# A nanobody against the strand face of a CBM2 domain

The surface covered by this nanobody consists of several β-strands and their adjoining loops, where methionine and aromatic side chains lie among small polar ones. It belongs to a CBM2 domain-containing protein from Streptosporangiaceae. The structures and effects on binding described here came from prediction, and none was measured.

Target: MRLTRFRPGRFEAEVTIENTGAAPLNQWYVQWMMPMGITMTRAWHGMKMQSGPVGMIHAPESSPRLAPGKKASARFTATLKKGEDRPRFTDVTCG

Starting nanobody: DVQLVESGGGLVQPGGSLRLSCAYSGSSLRIGAMDWYRQAPGKERELVAGIAIPGGGYADSTNYADSVKGRFTISRDSAKNTVYLQMNSLKPEDTAVYYCNAIALSGGKFGNYWGQGTQVTVSS

Backbone model:
């Protein structure tokens, strides 16, 4: 994951997943922990999901599979409390 | 389908403790994250605590609202399909309906699920 734009009260980030295994991923996803008070607002090339401080981008219905050795990339926007600094994304996992 | 059922709410004196449980069930279920929210009368629902459950040999990670840090602990018991919220040093301002919420993969699809809530009342 990387932060692509940051403004007071909002940001944009890019998420990339690579299938390093031998089998296809049938519903690929990337999940991470983020600071409290962040709300994901829009996503492109992936579907956003959120449960409190846990954010997720998962495969769109149109491209659910990720073949071995292939990558997928998605973008999302989010809001955060004004005055908060650039967010850290921790515990990044994928499958 | 995924079901979340909260329990453990009740009436308690200030300074007391309660443990809430959120039992989850469903077909081919993988929980990615679970959270506790609360909503007091006349207030917006607020996030209390969250737990990320990455699997794959990674440790769980937790985060808390500032108002409950040091008093509340979120934990899980995967053998019992249950997430807990241990609430210590309770204050009247902790009075609310507490809801659990989850991101889960079930039947090959990701979804976001809510329980019905459990009432916690902290009063003299």
């Amino acid at each position: 994951m990387r932060l692509t734009r940051f403004r007071p009260g909002r940001f944009e980030a890019e998420v990339t997943i690579e299938n390093t295994g031998a089998a296809p991923l049938n519903q690929w996803y990337v999940q991470w922990m983020m600071p409290m008070g962040i709300t994901m607002t829009r996503a492109w090339h992936g579907m956003k999901m959120q449960s409190g401080p846990v954010g997720m981008i998962h495969a769109p219905e149109s491209s659910p599979r990720l073949a071995p050795g292939k990558k997928a990339s998605a973008r999302f926007t989010a809001t955060l409390k004004k005055g908060e600094d650039r967010p850290r994304f921790t515990d990044v996992t994928c499958g | 389908d995924v079901q979340l059922v909260e329990s453990g709410g009740g009436l308690v004196q200030p300074g007391g403790s309660l443990r809430l449980s959120c039992a989850y069930s469903g077909s081919s279920l993988r929980i990615g994250a679970m959270d506790w929210y609360r909503q007091a009368p006349g207030k917006e629902r607020e996030l209390v605590a969250g737990i990320a459950i990455p699997g794959g040999g990674y440790a769980d990670s937790t985060n808390y609202a500032d108002s409950v840090k040091g008093r509340f602990t979120i934990s899980r018991d995967s053998a019992k399909n249950t997430v807990y919220l241990q609430m210590n040093s309770l204050k009247p301002e902790d009075t609310a309906v507490y809801y659990c919420n989850a991101i889960a993969l079930s039947g090959g699809k990701f979804g976001n699920y809510w329980g019905q809530g459990t009432q916690v009342t902290v009063s003299s």

Residues are numbered sequentially along each chain, without an antibody numbering scheme. Every substitution was made in the binder, and each mutant was compared with the template, the best design up to that point.

## CDR2 and the central strands

The first mutant, Gly50Asp/Ile51Leu/Pro54Ser, altered CDR2. Gly50 and Ile51 had no steady contact with the target, and Pro54 only grazed target Gln31 and Thr93. The mutant underperformed in silico and could not be placed with confidence. Such sparse original contacts did not explain the loss, although the loop's shape may have changed.

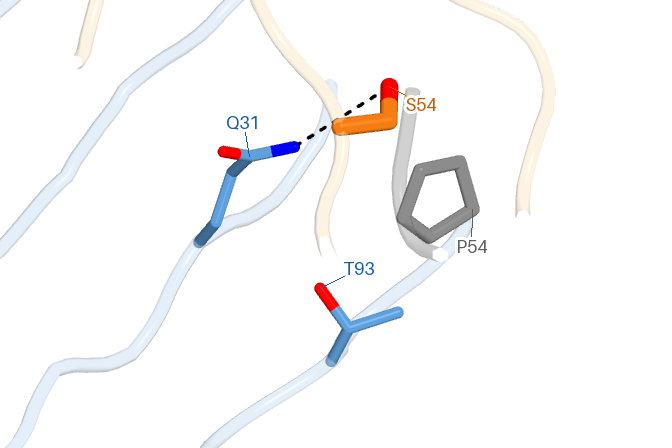
Pro54Ser near target Gln31 and Thr93, with the old side chain gray, the new one orange and the target's residues blue. Dashes in these pictures mark polar contacts in a single prediction; only those that persist from model to model count as bonds in the text.

Pro54Thr changed the same lightly touching proline on its own. Computed binding was essentially unchanged, and the template was kept. The threonine brushed target Asp91 and Thr93, while binder Tyr58 lost its packing on Thr93. The proline ring was apparently dispensable.

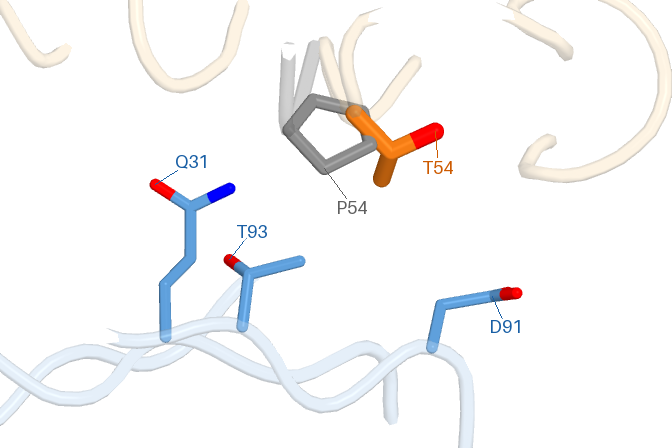
Pro54Thr with target Gln31, Asp91 and Thr93.

Asp35Asn/Phe110Leu involved CDR1 and CDR3. Asp35 had hydrogen-bonded to target Ser51 and the Gly52 backbone, and Phe110 had packed against target Tyr29, Met49, Met56 and His58. Computed binding went down, and no reliable pose emerged. Losing either the carboxylate, a strong hydrogen-bond acceptor, or the aromatic ring could have been responsible.

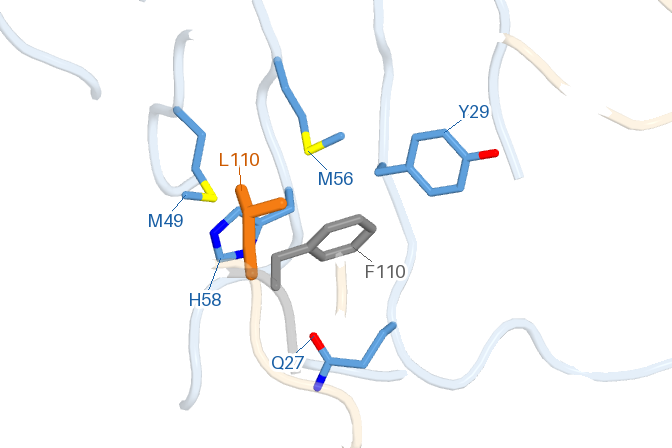
Phe110Leu laid onto the earlier design's pose, among target Tyr29, Met49, Met56 and His58.

Ile51Met replaced a CDR2 residue that made no lasting contact with the target. This mutant outperformed the template in silico and took its place. Met51 barely reached target Val54, but binder Ala52 now packed on that valine, while binder Arg30 stopped packing on target Tyr29. The benefit may have been indirect, through a shift in the loop.

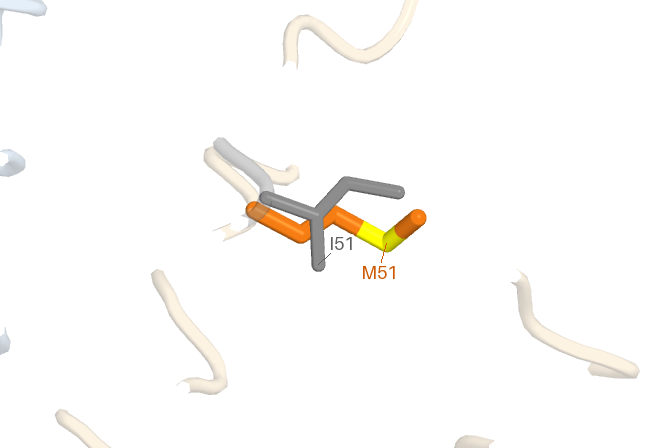
Ile51Met, with no target residue close enough to be drawn.

## The surface around target Val54 and Met56

In Gly32Ser/Ala52Ile/Asn112Trp, one residue in each CDR was enlarged. Gly32 had made a backbone hydrogen bond to target Gln31, Ala52 had rested on target Val54, and Asn112 had bonded to the backbone of target Gln50. The combination was computed to be unfavorable, and its position on the target was uncertain. Crowding or loss of the Asn112 bond were plausible causes.

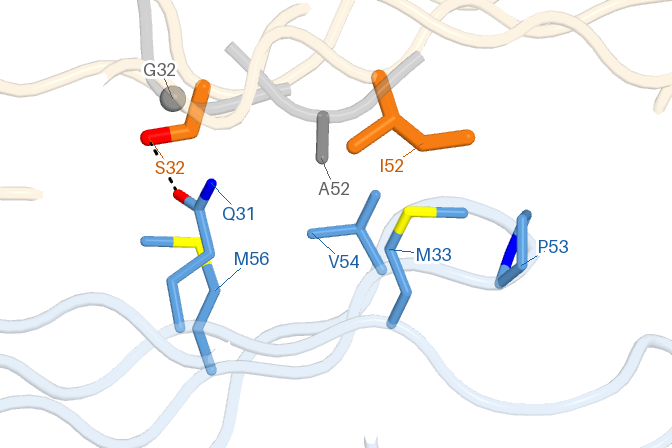
Ala52Ile and Gly32Ser beside target Gln31, Met33, Val54 and Met56.

Phe110Ile changed only the CDR3 ring, which in this template lay against target Tyr29, Met56 and His58. The mutant was expected to be a weaker binder and lacked a dependable pose. Isoleucine is hydrophobic, but its short, branched side chain probably could not cover the same area.

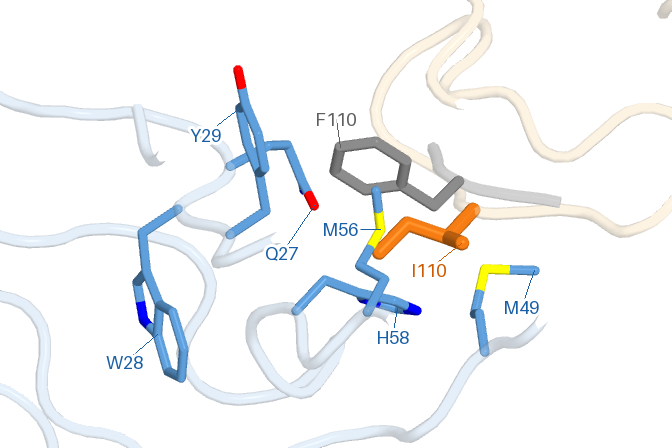
Phe110Ile superimposed on the earlier design's pose, with target Tyr29, Met49, Met56 and His58.

Phe110Met put a long, flexible side chain in place of the same ring. Computed binding fell sharply, again without a trustworthy complex. Together, the two single substitutions suggested that hydrophobicity was insufficient here, and that a flat, rigid ring suited the target's aromatic and methionine side chains.

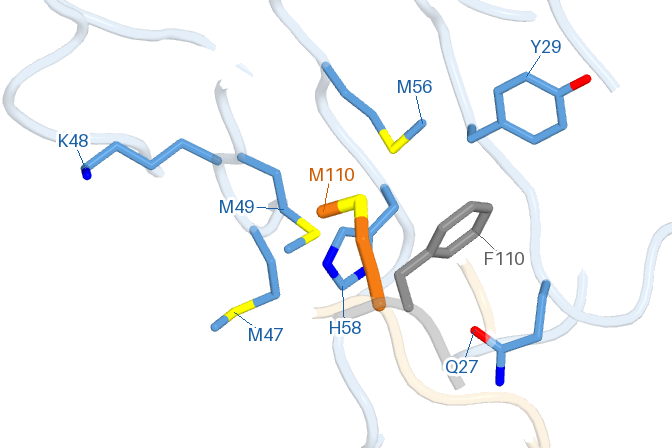
Phe110Met laid onto the earlier design's pose, near target Tyr29, Met49, Met56 and His58.

Ala33Pro/Asp35Arg altered the CDR1 residues that packed on target Val54 and bonded to target Ser51 and Gly52, respectively. The pair was computed to be strongly unfavorable, with no convincing placement. Proline restricts the backbone, and arginine replaces a compact acceptor with a long, positively charged donor, so either could have disrupted this close fit.

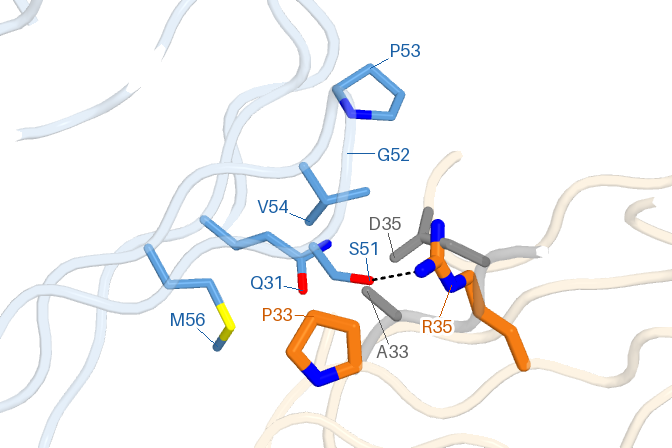
Ala33Pro and Asp35Arg facing target Ser51, Gly52 and Val54.

## Target Gln31 and the CDR3 contacts

Gly32Asn added a side chain where the binder had held target Gln31 through its backbone alone. Computed binding went up, and the mutant became the template. Asn32 kept the backbone bond, added a side-chain hydrogen bond to Gln31 and packed on target Met56. Amides can both donate and accept hydrogen bonds, which probably made asparagine a good partner for the glutamine.

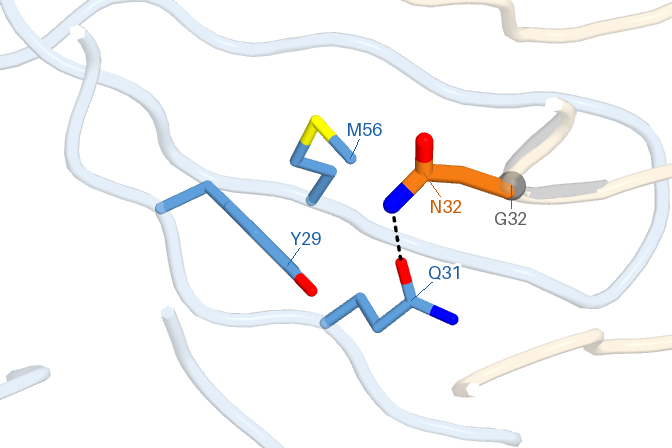
Gly32Asn with target Tyr29, Gln31 and Met56.

The next mutant was Pro54Phe/Tyr58Val/Phe110Leu. Pro54 and Tyr58 had both packed on target Thr93, and Phe110 had spanned target Gln27, Tyr29, Met49, Met56 and His58. It underperformed badly in silico, and its binding mode was unresolved. This agreed with the earlier replacements of Phe110, although the CDR2 changes may also have contributed.

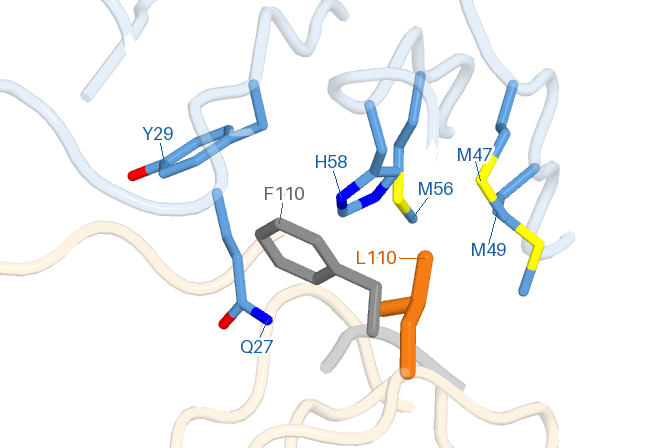
Phe110Leu among target Gln27, Tyr29, Met49, Met56 and His58.

Met34Ala/Leu105Phe shortened a CDR1 residue with no consistent target contact and enlarged a CDR3 residue that packed on target Gln27. The mutant was expected to be a stronger binder, and both substitutions were carried forward. Phe105 still lay on Gln27, and Ala34 grazed target Ser51. Binder Asp35 and Tyr37 gained packing on target Gly52, while the hydrogen bonds of binder Arg30 and Tyr37 and the Phe110 contact with Gln27 disappeared. The interface seemed to have resettled, and neither substitution could be credited alone.

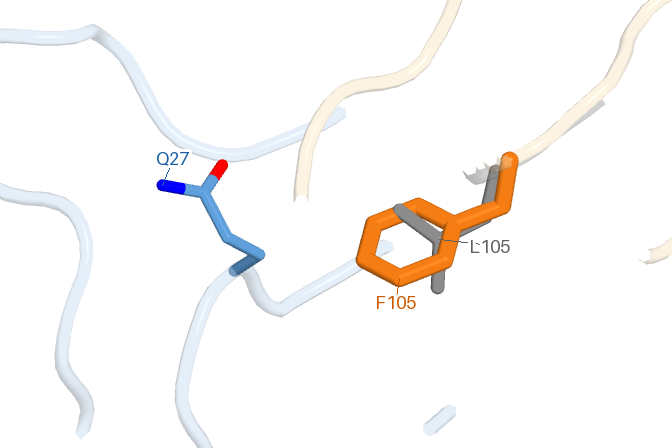
Leu105Phe beside target Gln27.

In Gly50Glu/Ile103Val, the glycine had lightly touched target Met33 and Pro53, and the isoleucine had packed across target Met49, Gln50, Ser51 and Met56. Computed binding dropped steeply, leaving no credible pose. Glutamate may have forced charge and bulk into a tight, nonpolar space, or valine may have left a gap over the strands.

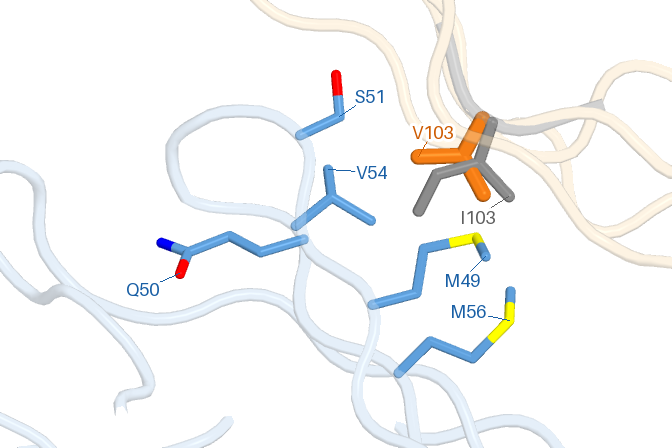
Ile103Val over target Met49, Gln50, Ser51 and Met56.

Asn32Ser/Ala34Ser changed the asparagine that engaged target Gln31 and Met56 and the alanine that brushed target Ser51. This mutant underperformed in silico. Ser34 touched Ser51 just as lightly, and binder Tyr37 regained its bond to the target Gly52 backbone, but Ser32 retained only the backbone bond to Gln31. Serine was probably too short to replace asparagine.

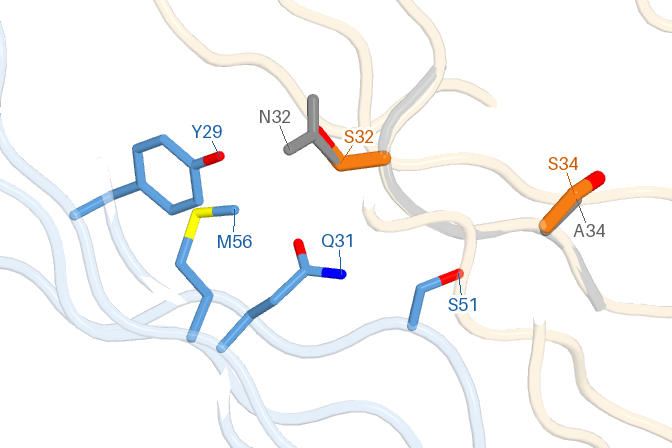
Asn32Ser and Ala34Ser with target Gln31, Ser51 and Met56.

Asn32Arg/Tyr58Thr/Asn112Glu replaced the same asparagine, the tyrosine on target Thr93 and the residue bonded to the target Gln50 backbone. It was expected to be a weaker binder. Arg32 kept the backbone bond and the packing on target Met56 but made no side-chain bond to Gln31, and Thr58 lost steady contact. Glu112 preserved the Gln50 bond and added packing on target Met49, which apparently did not offset the losses.

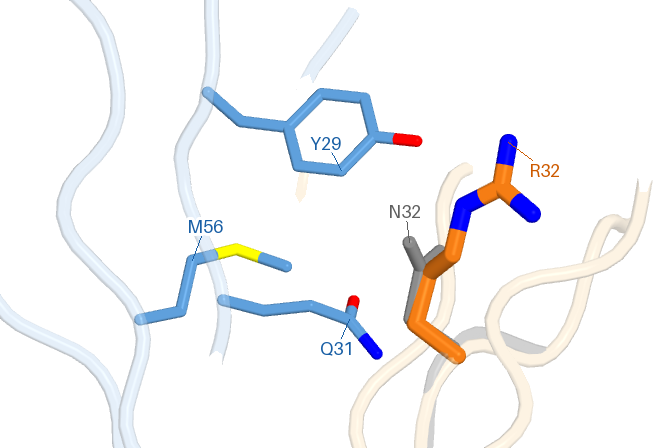
Asn32Arg near target Tyr29, Gln31 and Met56.

Phe105Ala removed the ring that lay on target Gln27. The substitution was computed to be unfavorable. Alanine made no stable contact, and although binder Arg30 and Tyr37 recovered their hydrogen bonds, these did not compensate. The position seemed to need a side chain large enough to reach Gln27.

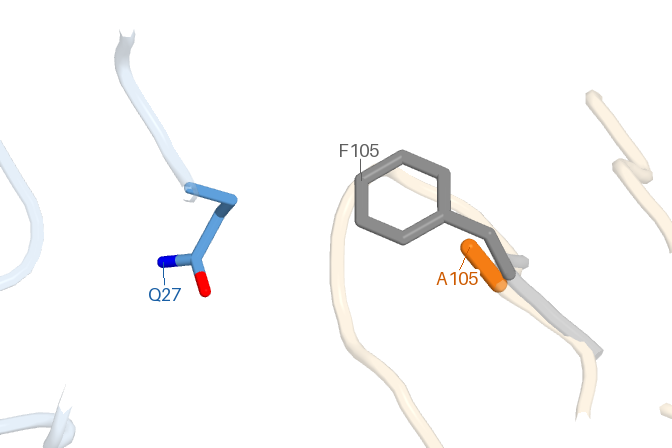
Phe105Ala beside target Gln27.

## The patch around target Asp91 and Thr93

Met51Ile/Pro54Ile/Asn112Glu restored the original residue at position 51, where methionine had grazed target Val54. It also replaced the proline on target Thr93 and the asparagine bonded to the target Gln50 backbone. The mutant outperformed the template in silico and succeeded it. Ile51 still barely touched Val54, Ile54 packed on target Asp91 and Thr93, and Glu112 again added packing on target Met49. Binder Asp35 and Ile53 gained backbone hydrogen bonds to target Ser51 and Gln31, respectively, while binder Tyr58 left Thr93 and binder Asn101 lost its bond to Ser51. Broader packing and the new backbone bonds probably helped, but no substitution was isolated.

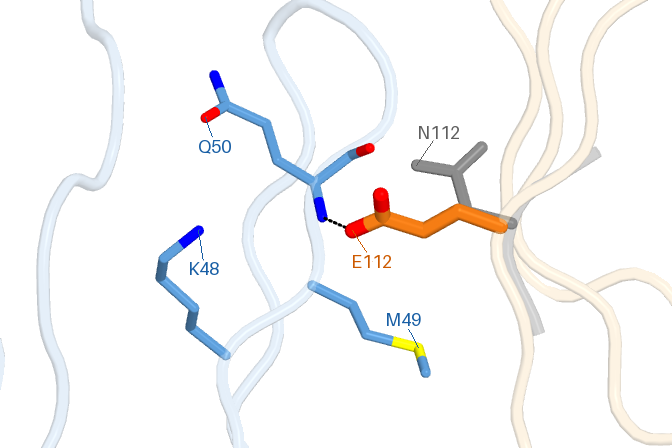
Asn112Glu with target Lys48, Met49 and Gln50.

Ile53Val trimmed a CDR2 residue that bonded to target Gln31 through its backbone. The change was computed to be neutral and was not retained. Valine kept the bond, as might be expected of a main-chain contact, and binder Ala34 gained a backbone bond to target Ser51 without evident benefit.

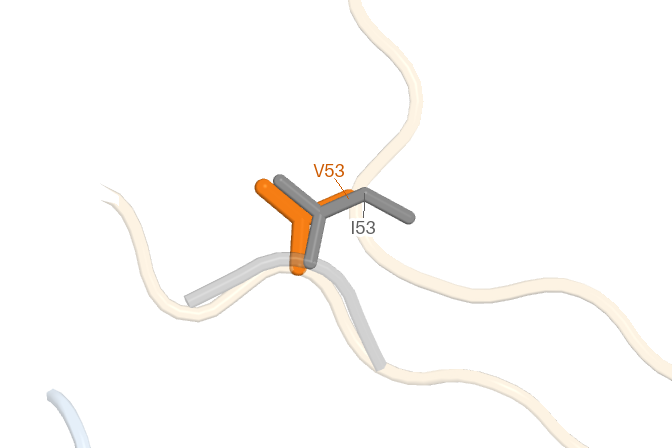
Ile53Val, with no target residue near enough to be shown.

Gly55Pro stiffened CDR2 at a position with no regular target contact. Computed binding stayed about level, so the template stood. Pro55 packed on target Thr93, but the contact may have been too peripheral to matter.

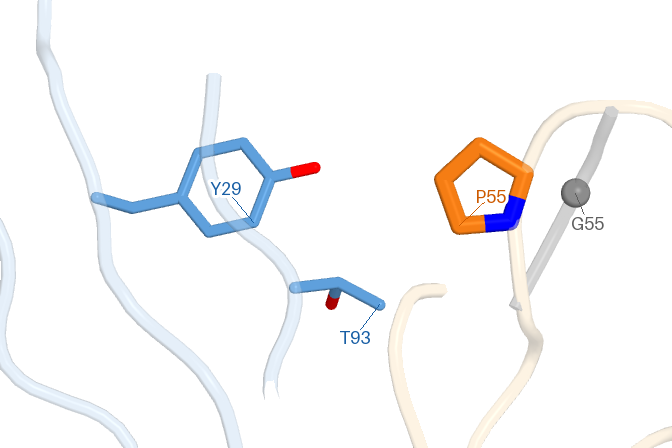
Gly55Pro with target Tyr29 and Thr93.

## What the target wants from a binder

The best design was the Met51Ile/Pro54Ile/Asn112Glu mutant, which differed from the starting nanobody by Gly32Asn/Met34Ala/Pro54Ile/Leu105Phe/Asn112Glu. It had a confidently predicted interface and was expected to be a much stronger binder than the start.

Final nanobody: DVQLVESGGGLVQPGGSLRLSCAYSGSSLRINAADWYRQAPGKERELVAGIAIIGGGYADSTNYADSVKGRFTISRDSAKNTVYLQMNSLKPEDTAVYYCNAIAFSGGKFGEYWGQGTQVTVSS

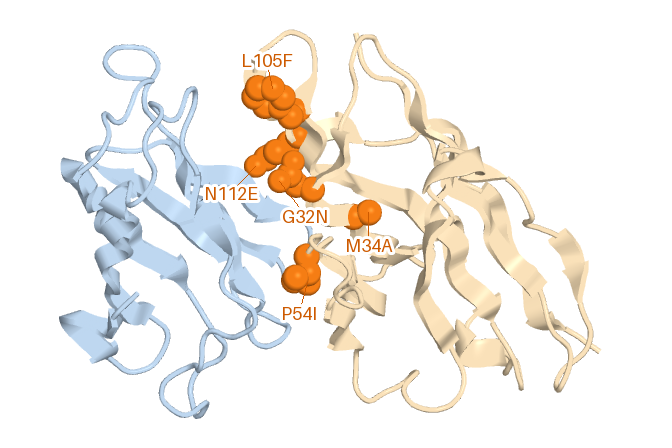
The final complex, with the target pale blue, the binder pale orange and the side chains that differ from the start as orange spheres.

The predictions most clearly favored an aromatic ring at binder position 110, against target Tyr29, Met49, Met56 and His58, and asparagine at 32, bonding to target Gln31. They also favored a large hydrophobic side chain at 105, over target Gln27. On evidence from combined substitutions only, they supported keeping Asp35 at target Ser51 and Gly52, Ile103 across the strands, and small residues at 33, 50 and 52.

Ile54 and Glu112 extended the modelled packing, although their separate value was unknown. Framework residues Leu47, Ser61 and Asn63 also contacted the target's loops but were never varied, and positions 53 and 55 tolerated the changes tried. The predictions argued against aliphatic replacements for Phe110, alanine at 105, and combinations that removed the Asp35 carboxylate or the Asn32 amide.